# Reshaping a helical minibinder against a DUF2442 domain protein

Our starting design was a 64-residue minibinder, two helices joined by a glycine-rich loop, and it had no reliably predicted position on its target. That target was a DUF2442 domain-containing protein from Bacteroidota. Every structure and binding effect we will discuss was computed, and none was measured at the bench.

The target sequence: MSTLDKTSDNKIINKRSKDPFDRLIFEKGLRATEIMVNKKLRTMVVLLNNGIVIKVPIDLYNGLKNATQEQLNKWELISGGVGIHWKSLNEDLSLKGLIKESVMASALNRLEGKTKGELSIF

The starting binder: MSEEEELREAKSIMKEILHRVFNVSGGGPVFSPEETIDIRAIAKWLAKEFLEERKERKRRREKQ

Co-folded model of the target and the binder:
């Protein structure tokens, strides 16, 4: 449900098409379970309950890249792992967004070569 | 390469990645065997989204 108001003729079709990642998360229970973040390495690792690992360069997010390690450590899982929240940084990351962006970054890397500083999914 | 070739290649790459995402070892299956995931349909949908994102990135680069 990314854009509701762009084109009225296509709005019904796009709105009713189920995003398969929504099914994974909300019907089948895919969740983030653990976050490991390291300021010195400038990297966050998100572990999912099905064994998937997402590597997240923190520099991609303005709210994270200038944070201290202490601030980065104070993360909370939203709704059991549908998202990640840092109250002291006013930053939220959704699991759906992380998965989709990491898949897109992987495809871009495969087509155009390695892109440093992009999300990765393993 | 042509846009048709790019779409075909993007679909192939998306299929490969999605097989890993949906079937990663070490965890249980996200879908049961009776709930077959149509990886081809998902790959087609994501490949179209991917190519739109590439066009948007090219427009931003050309403005810089």
């Amino acid at each position: 449900m990314s854009t509701l108001d762009k084109t009225s003729d296509n709005k019904i079709i796009n709105k009713r098409s189920k995003d398969p990642f929504d099914r994974l998360i909300f019907e089948k229970g895919l969740r983030a379970t653990e976050i490991m973040v390291n300021k010195k390495l400038r990297t966050m690792v998100v572990l999912l309950n099905n064994g998937i690992v997402i590597k997240v360069p923190i520099d991609l997010y303005n709210g994270l890249k200038n944070a201290t390690q202490e601030q980065l450590n104070k993360w909370e899982l939203i709704s059991g792992g549908v998202g990640i929240h840092w109250k002291s940084l006013n930053e939220d990351l959704s699991l759906k967004g992380l998965i989709k962006e990491s898949v897109m970054a992987s495809a871009l890397n495969r087509l155009e070569g390695k892109t440093k500083g992009e999300l990765s999914i393993f | 390469m042509s846009e048709e070739e790019e779409l075909r290649e993007a679909k192939s790459i998306m299929k490969e990645i999605l097989h890993r995402v949906f079937n990663v070892s070490g965890g249980g299956p996200v879908f049961s065997p009776e709930e077959t995931i149509d990886i081809r349909a998902i790959a087609k949908w994501l490949a179209k989204e991917f190519l739109e994102e590439r066009k948007e990135r090219k427009r931003r680069r050309e403005k810089q």

All mutations were in the binder, and each new design was built on the best design so far and compared with it.

## A10S + E49K

A10S + E49K gave a poorer predicted binder. A small hydroxyl was added to the first helix and a charge reversed on the second. Neither version settled on the target, so there were no dependable contacts to explain the loss.

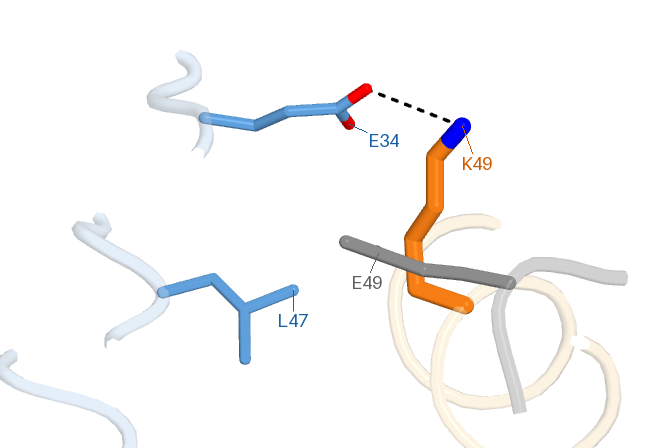
E49K near target E34 and L47, with the old binder laid onto the new pose; in these close-ups the old side chain is gray, the new one orange and the target's residues blue. Only one of the repeated predictions is pictured each time, with dashes for its possible hydrogen bonds; the text counts only contacts that most of the models share.

## F50E + R57K

With F50E + R57K, computed binding went down. In the second helix, an aromatic ring became an acid and one basic residue replaced another. Giving up hydrophobic surface may have mattered, but the placement remained too uncertain to tell.

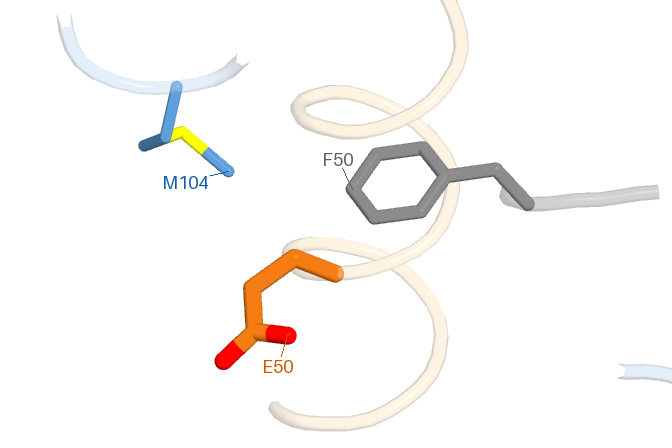
F50E beside target M104, with the old binder overlaid on the new pose.

## E16Y + F31Y + L46R + R57I

E16Y + F31Y + L46R + R57I was inferior by the score. These mutations touched both helices and the loop, and one put a positive charge in place of a leucine. The binder still found no clear site, and we set all four aside.

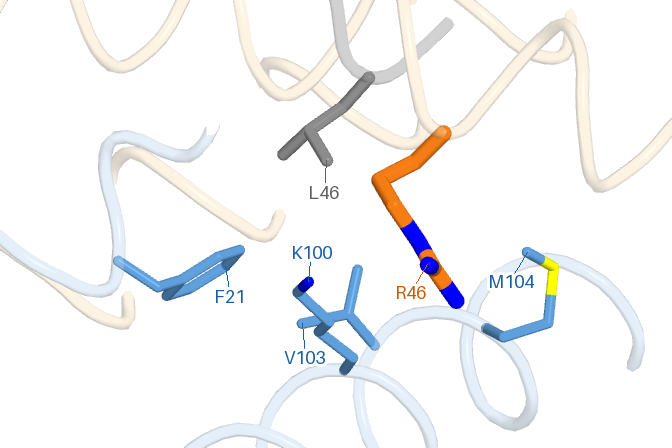
L46R among target F21, K100, V103 and M104.

## G27E + E35Q

G27E + E35Q left computed binding about where it was. The loop gained an acid and the second helix lost one, without yielding a well-defined complex. The starting design remained the best design so far.

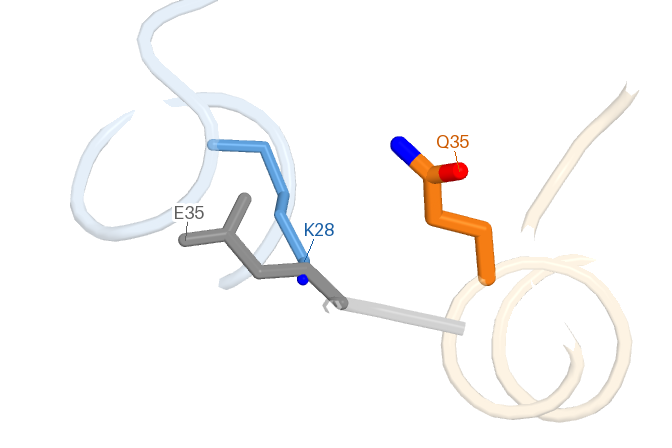
E35Q next to target K28, with the old binder superimposed on the new pose.

## V21I + N23G + E35D + A41T

V21I + N23G + E35D + A41T brought a large predicted gain, and we carried all four forward. The binder now had a definite position. Its I21, one carbon larger than valine, nestled against target I54 and I99, while its backbone hydrogen-bonded to target N50.

On the second helix, T41 rested against target P20. Binder D35 lay against target L24 and formed a salt bridge with target K28, although it also came close to the like charge of target E27. Binder G23 made no lasting contact, but glycine may have eased the turn into the loop. Because the mutations arrived together, none could take the credit alone.

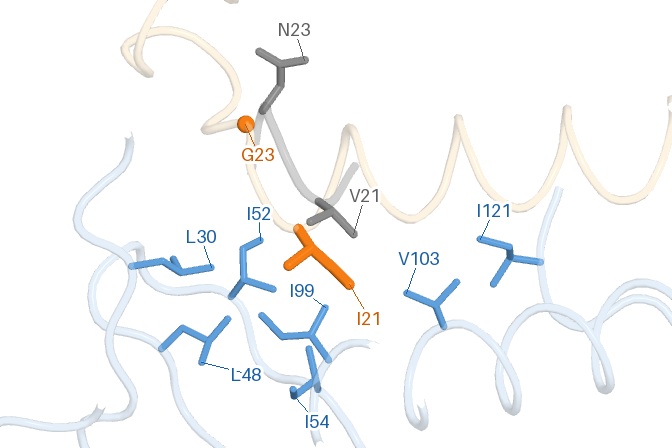
V21I and N23G, shown with target L30, L48, I52, I54, I99 and V103.

## E16Y + F22L + D35S + E53K

The modelled interface deteriorated sharply with E16Y + F22L + D35S + E53K. Binder F22 had filled a hydrophobic patch made of target F21, L24, I25, L30 and I99, whereas leucine only grazed target L24, N50 and I52. Y16 leaned on target R110 without glutamate's salt bridge, and S35 gave up the bridge to target K28. Position 53 stayed marginal.

The binder also shifted, picking up some packing elsewhere but losing its bridges to target R23 and K114. A smaller anchor and fewer charge pairs probably both contributed.

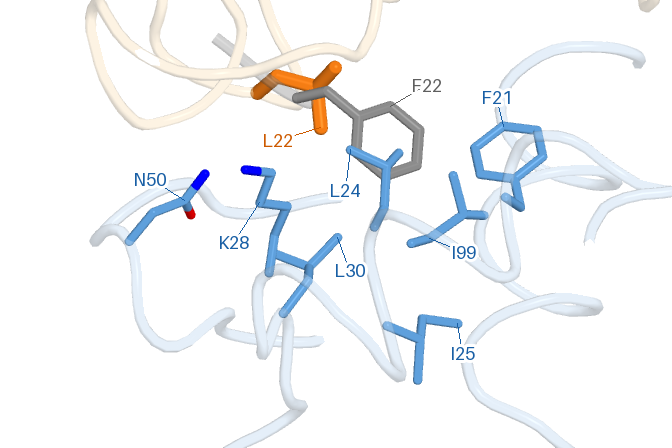
F22L amid target F21, L24, I25, K28, L30, N50 and I99.

## E16L + D35E + I39K + E49G

E16L + D35E + I39K + E49G made a much poorer predicted binder, with no reliable placement. It removed the acids that had paired with target R110 and K100. It also put lysine where binder I39 had covered target L24, a nonpolar surface ill suited to a charge. Any of these could have hurt, and the effect of lengthening the acid at 35 could not be separated out.

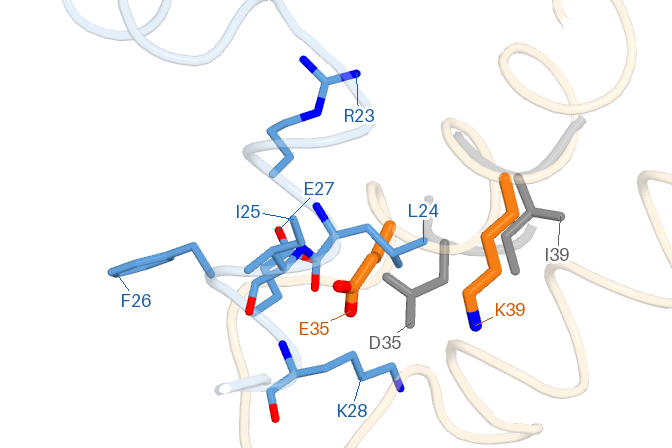
D35E and I39K near target R23 through K28, with the variant laid onto the earlier design's pose.

## W45G + L46I

W45G + L46I was about level by the score and was not kept. Glycine gave up the tryptophan's contact with target P20, while isoleucine preserved leucine's contacts with target F21, K100, V103 and M104. Binder M14 and I42 picked up packing against target V103 and L24, respectively. The large ring therefore seemed dispensable, at least in this combination.

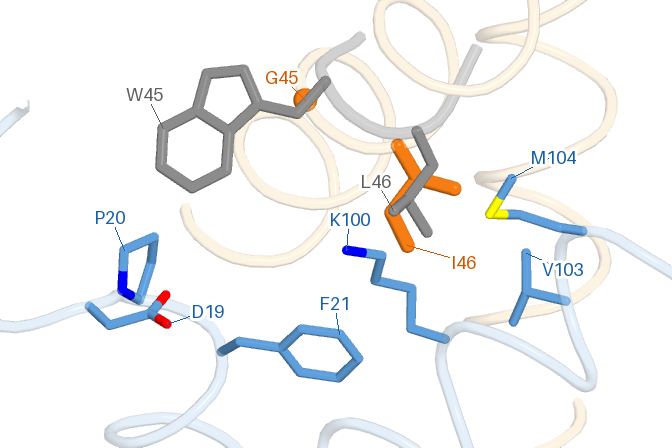
L46I and W45G with target D19, P20, F21, K100, V103 and M104.

## P29S + V30E + I39Q + I42Y

Computed binding went down steeply for P29S + V30E + I39Q + I42Y, and the complex lost its definition. In the binder's loop, P29 had rested on target K28 and V30 had brushed it. In the second helix, I39 had met target L24, and I42 had met target P20 and F21. Polar or bulkier replacements plausibly fitted these nonpolar contacts badly.

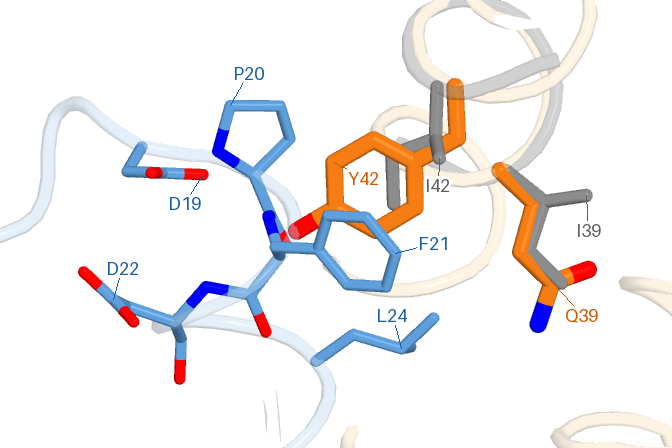
I42Y and I39Q placed on the earlier design's pose, near target D19, P20, F21, D22 and L24.

## P29V + V30L

P29V + V30L produced a large predicted loss. Both loop residues left target K28: valine only just reached target N50, and leucine settled against target L30 and N50. Binder W45 found new contacts with target K18 and D19, but I21 lost its backbone hydrogen bond, F22 lost target L24, and E9 lost its bridge to target K114. The original loop may have been holding the anchors in register.

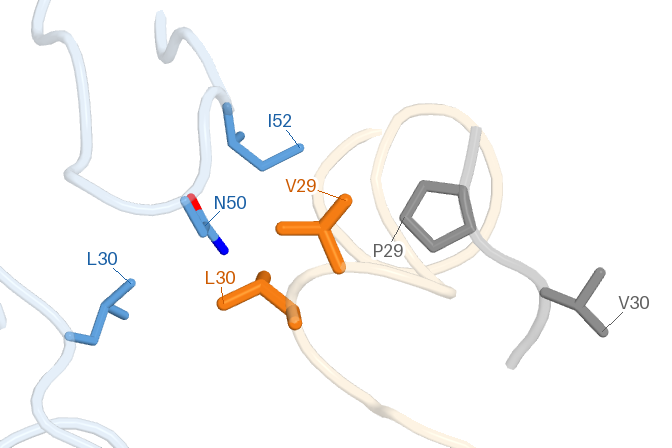
V30L and P29V by target L30, N50 and I52, with the old binder laid onto the new pose.

## I13L + I21V + E49H + R54L

I13L + I21V + E49H + R54L was far inferior by the score, and the binder's position became uncertain again. Returning to valine shortened the side chain that had reached target I54 and I99. Histidine removed the acid facing target K100. Binder I13 had lain against target A107, R110 and L111, while R54 had scarcely reached target L111. The result was consistent with a need for isoleucine at 21, without isolating it.

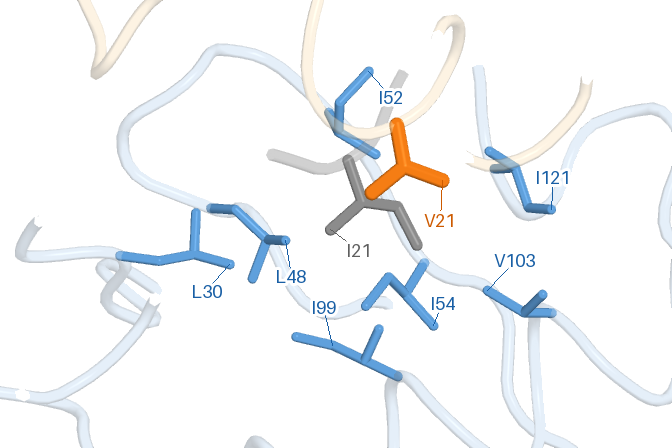
I21V surrounded by target L30, L48, I52, I54, I99, V103 and I121.

## L18F + F22R + I39L + I42V

With L18F + F22R + I39L + I42V, the modelled interface deteriorated badly and no clear arrangement survived. Arginine brought a charge to the oily patch that binder F22 had occupied, making it a natural suspect. However, the design also enlarged L18, which had skimmed target F21 and V103, and reshaped both isoleucines facing target P20, F21 and L24.

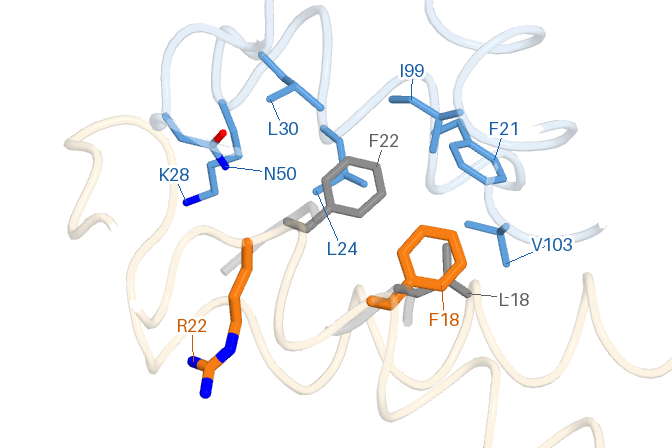
F22R and L18F with target F21, L24, K28, L30, N50, I99 and V103.

## E9Y + I21L

E9Y + I21L sent computed binding far down. Tyrosine kept the contact with target L111 but lost the salt bridge to target K114. Leucine retained the backbone hydrogen bond to target N50, yet met target I52 instead of I54 and I99. Binder F22 also slipped off target I25, and D35 off target L24. Leucine and isoleucine are the same size, so the branching at 21 may have mattered.

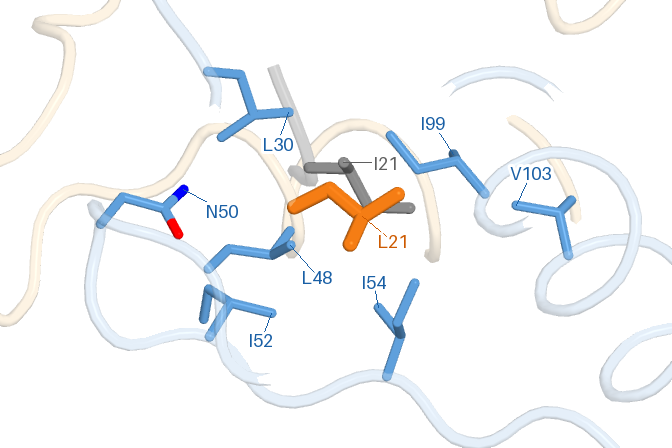
I21L beside target L30, L48, N50, I52, I54, I99 and V103.

## E9I + D35E

E9I + D35E gave a better predicted binder and became the best design so far. The longer acid at 35, a return to the starting residue, kept its salt bridge to target K28 and its contact with target L24, and now also lay along the lysine. Target E27 remained close. Isoleucine at 9 only brushed target L111 and could not pair with target K114.

The extra reach at 35 offered a plausible explanation, though it was not tested alone. The K114 bridge appeared expendable, which cast more suspicion on I21L in the previous design.

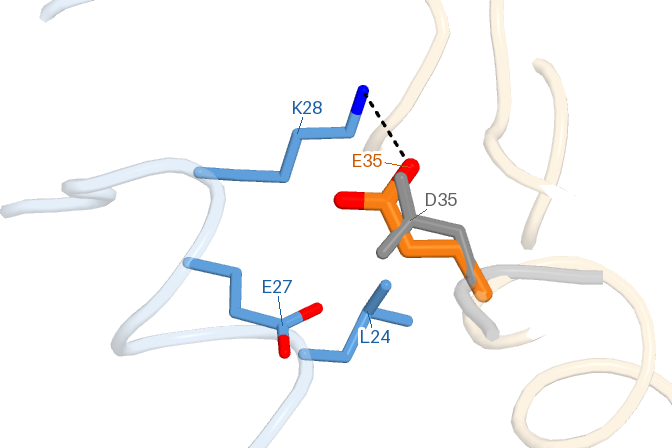
D35E alongside target L24, E27 and K28.

## I13L + F50V

I13L + F50V brought neither a clear predicted gain nor a loss, so we kept neither mutation. Leucine held target R110 and L111 but let go of A107. Valine, though much smaller than phenylalanine, still met target M104, A107, L108 and L111. Binder M14 and E53 added contacts with target V103 and L108, respectively. This stretch of target helix seemed to accept more than one hydrophobic shape.

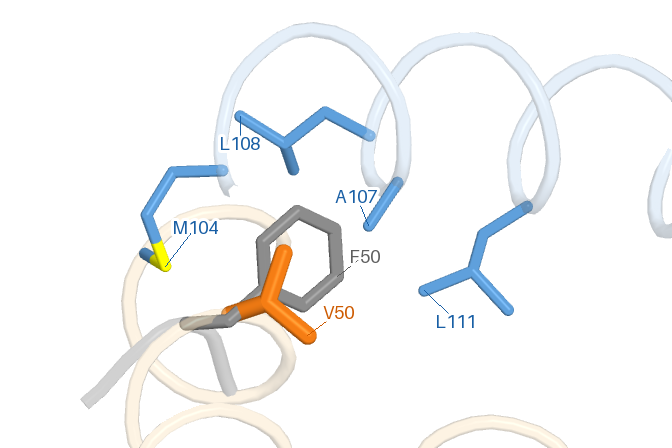
F50V facing target M104, A107, L108 and L111.

## I13L + M14L

I13L + M14L was a far poorer predicted binder. This time L13 kept target A107 and R110 but lost L111. Methionine at 14 had sat firmly against target A107, whereas leucine made only glancing contact with it and with target V103. New packing elsewhere came with the loss of binder V30's backbone hydrogen bond to target K28. Since I13L had just been tolerated, losing the long, flexible methionine was the likelier cause.

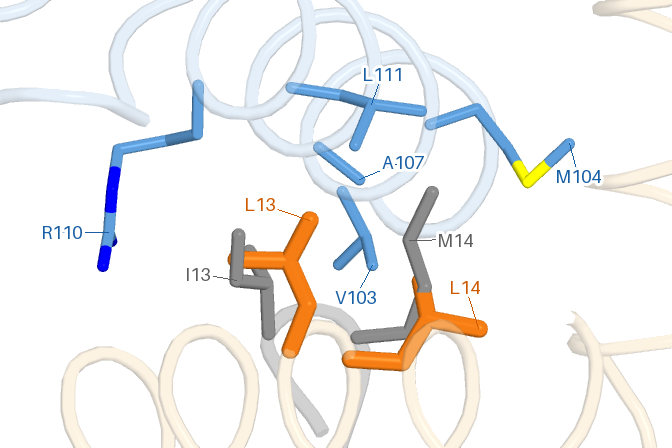
I13L and M14L opposite target V103, M104, A107, R110 and L111.

## R20A + E53I

After R20A + E53I, computed binding was essentially unchanged, and the pair was not adopted. Before and after, position 20 just skirted target I52 and position 53 just skirted target M104. Binder I42 gained a contact with target L24. Both mutated positions lay at the rim, which probably explained why their charges could go.

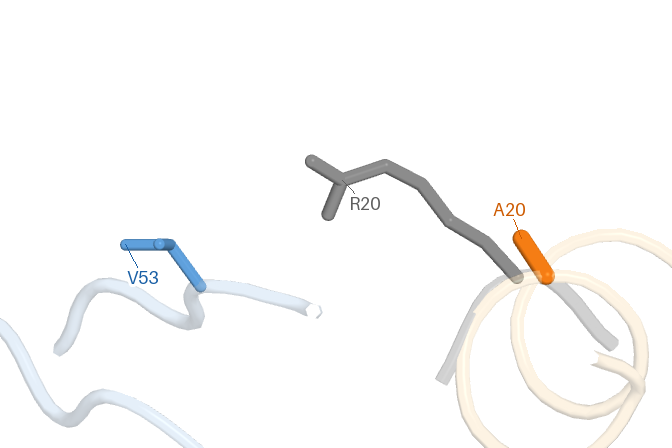
R20A near target V53.

## I13L + I39V

I13L + I39V caused a heavy predicted loss and left the binder without a dependable position. Binder I13 had met target A107, R110 and L111, and I39 had covered target L24. Valine is only one carbon shorter, but it may have fallen short of that leucine. The earlier tolerance of I13L pointed toward position 39, although F50V could have compensated in that design.

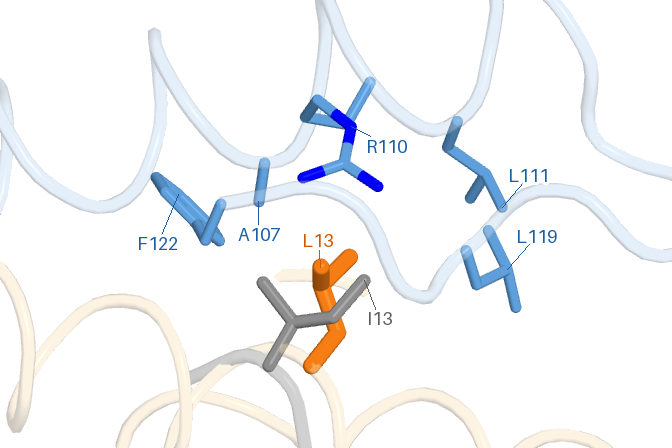
I13L with target A107, R110, L111, L119 and F122.

## The resulting complex

The best design overall came from E9I + D35E. It differed from the start by E9I + V21I + N23G + A41T, since position 35 had returned to glutamate. It was a far better predicted binder, with a confidently modelled interface.

Its sequence: MSEEEELRIAKSIMKEILHRIFGVSGGGPVFSPEETIDIRTIAKWLAKEFLEERKERKRRREKQ

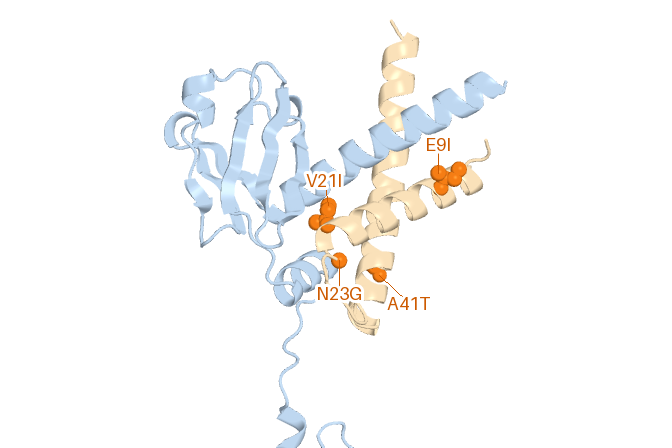
The whole final complex, with the target in pale blue, the binder in pale orange and the side chains that differ from the start as orange spheres.

## What this target wanted

The predictions favored a hydrophobic core of closely matched shapes. Binder I21 reached target I54 and I99 while its backbone bonded to target N50, and aromatic F22 covered the patch around target F21, L24, I25 and L30. Binder I39 met target L24, while T41 and I42 gathered at target P20. Along the target helix from V103 to L111, the predictions favored nonpolar side chains at binder positions 13, 14, 17, 46 and 50, preferably methionine at 14.

Around that core, the favored design used acids to meet the target's basic residues: binder E16 with R110, E35 with K28, D38 with R23, and E49 with K100. Binder positions 20, 45 and 53 looked forgiving, and 46 and 50 accepted other hydrophobic residues.

The changes to avoid, by these predictions, were adding charge to the core, reshaping I21, F22 or I39, and replacing the loop's P29 and V30. Each warning rested on mutations made in combination, but together they suggested that even a conservative swap could spoil the modelled fit.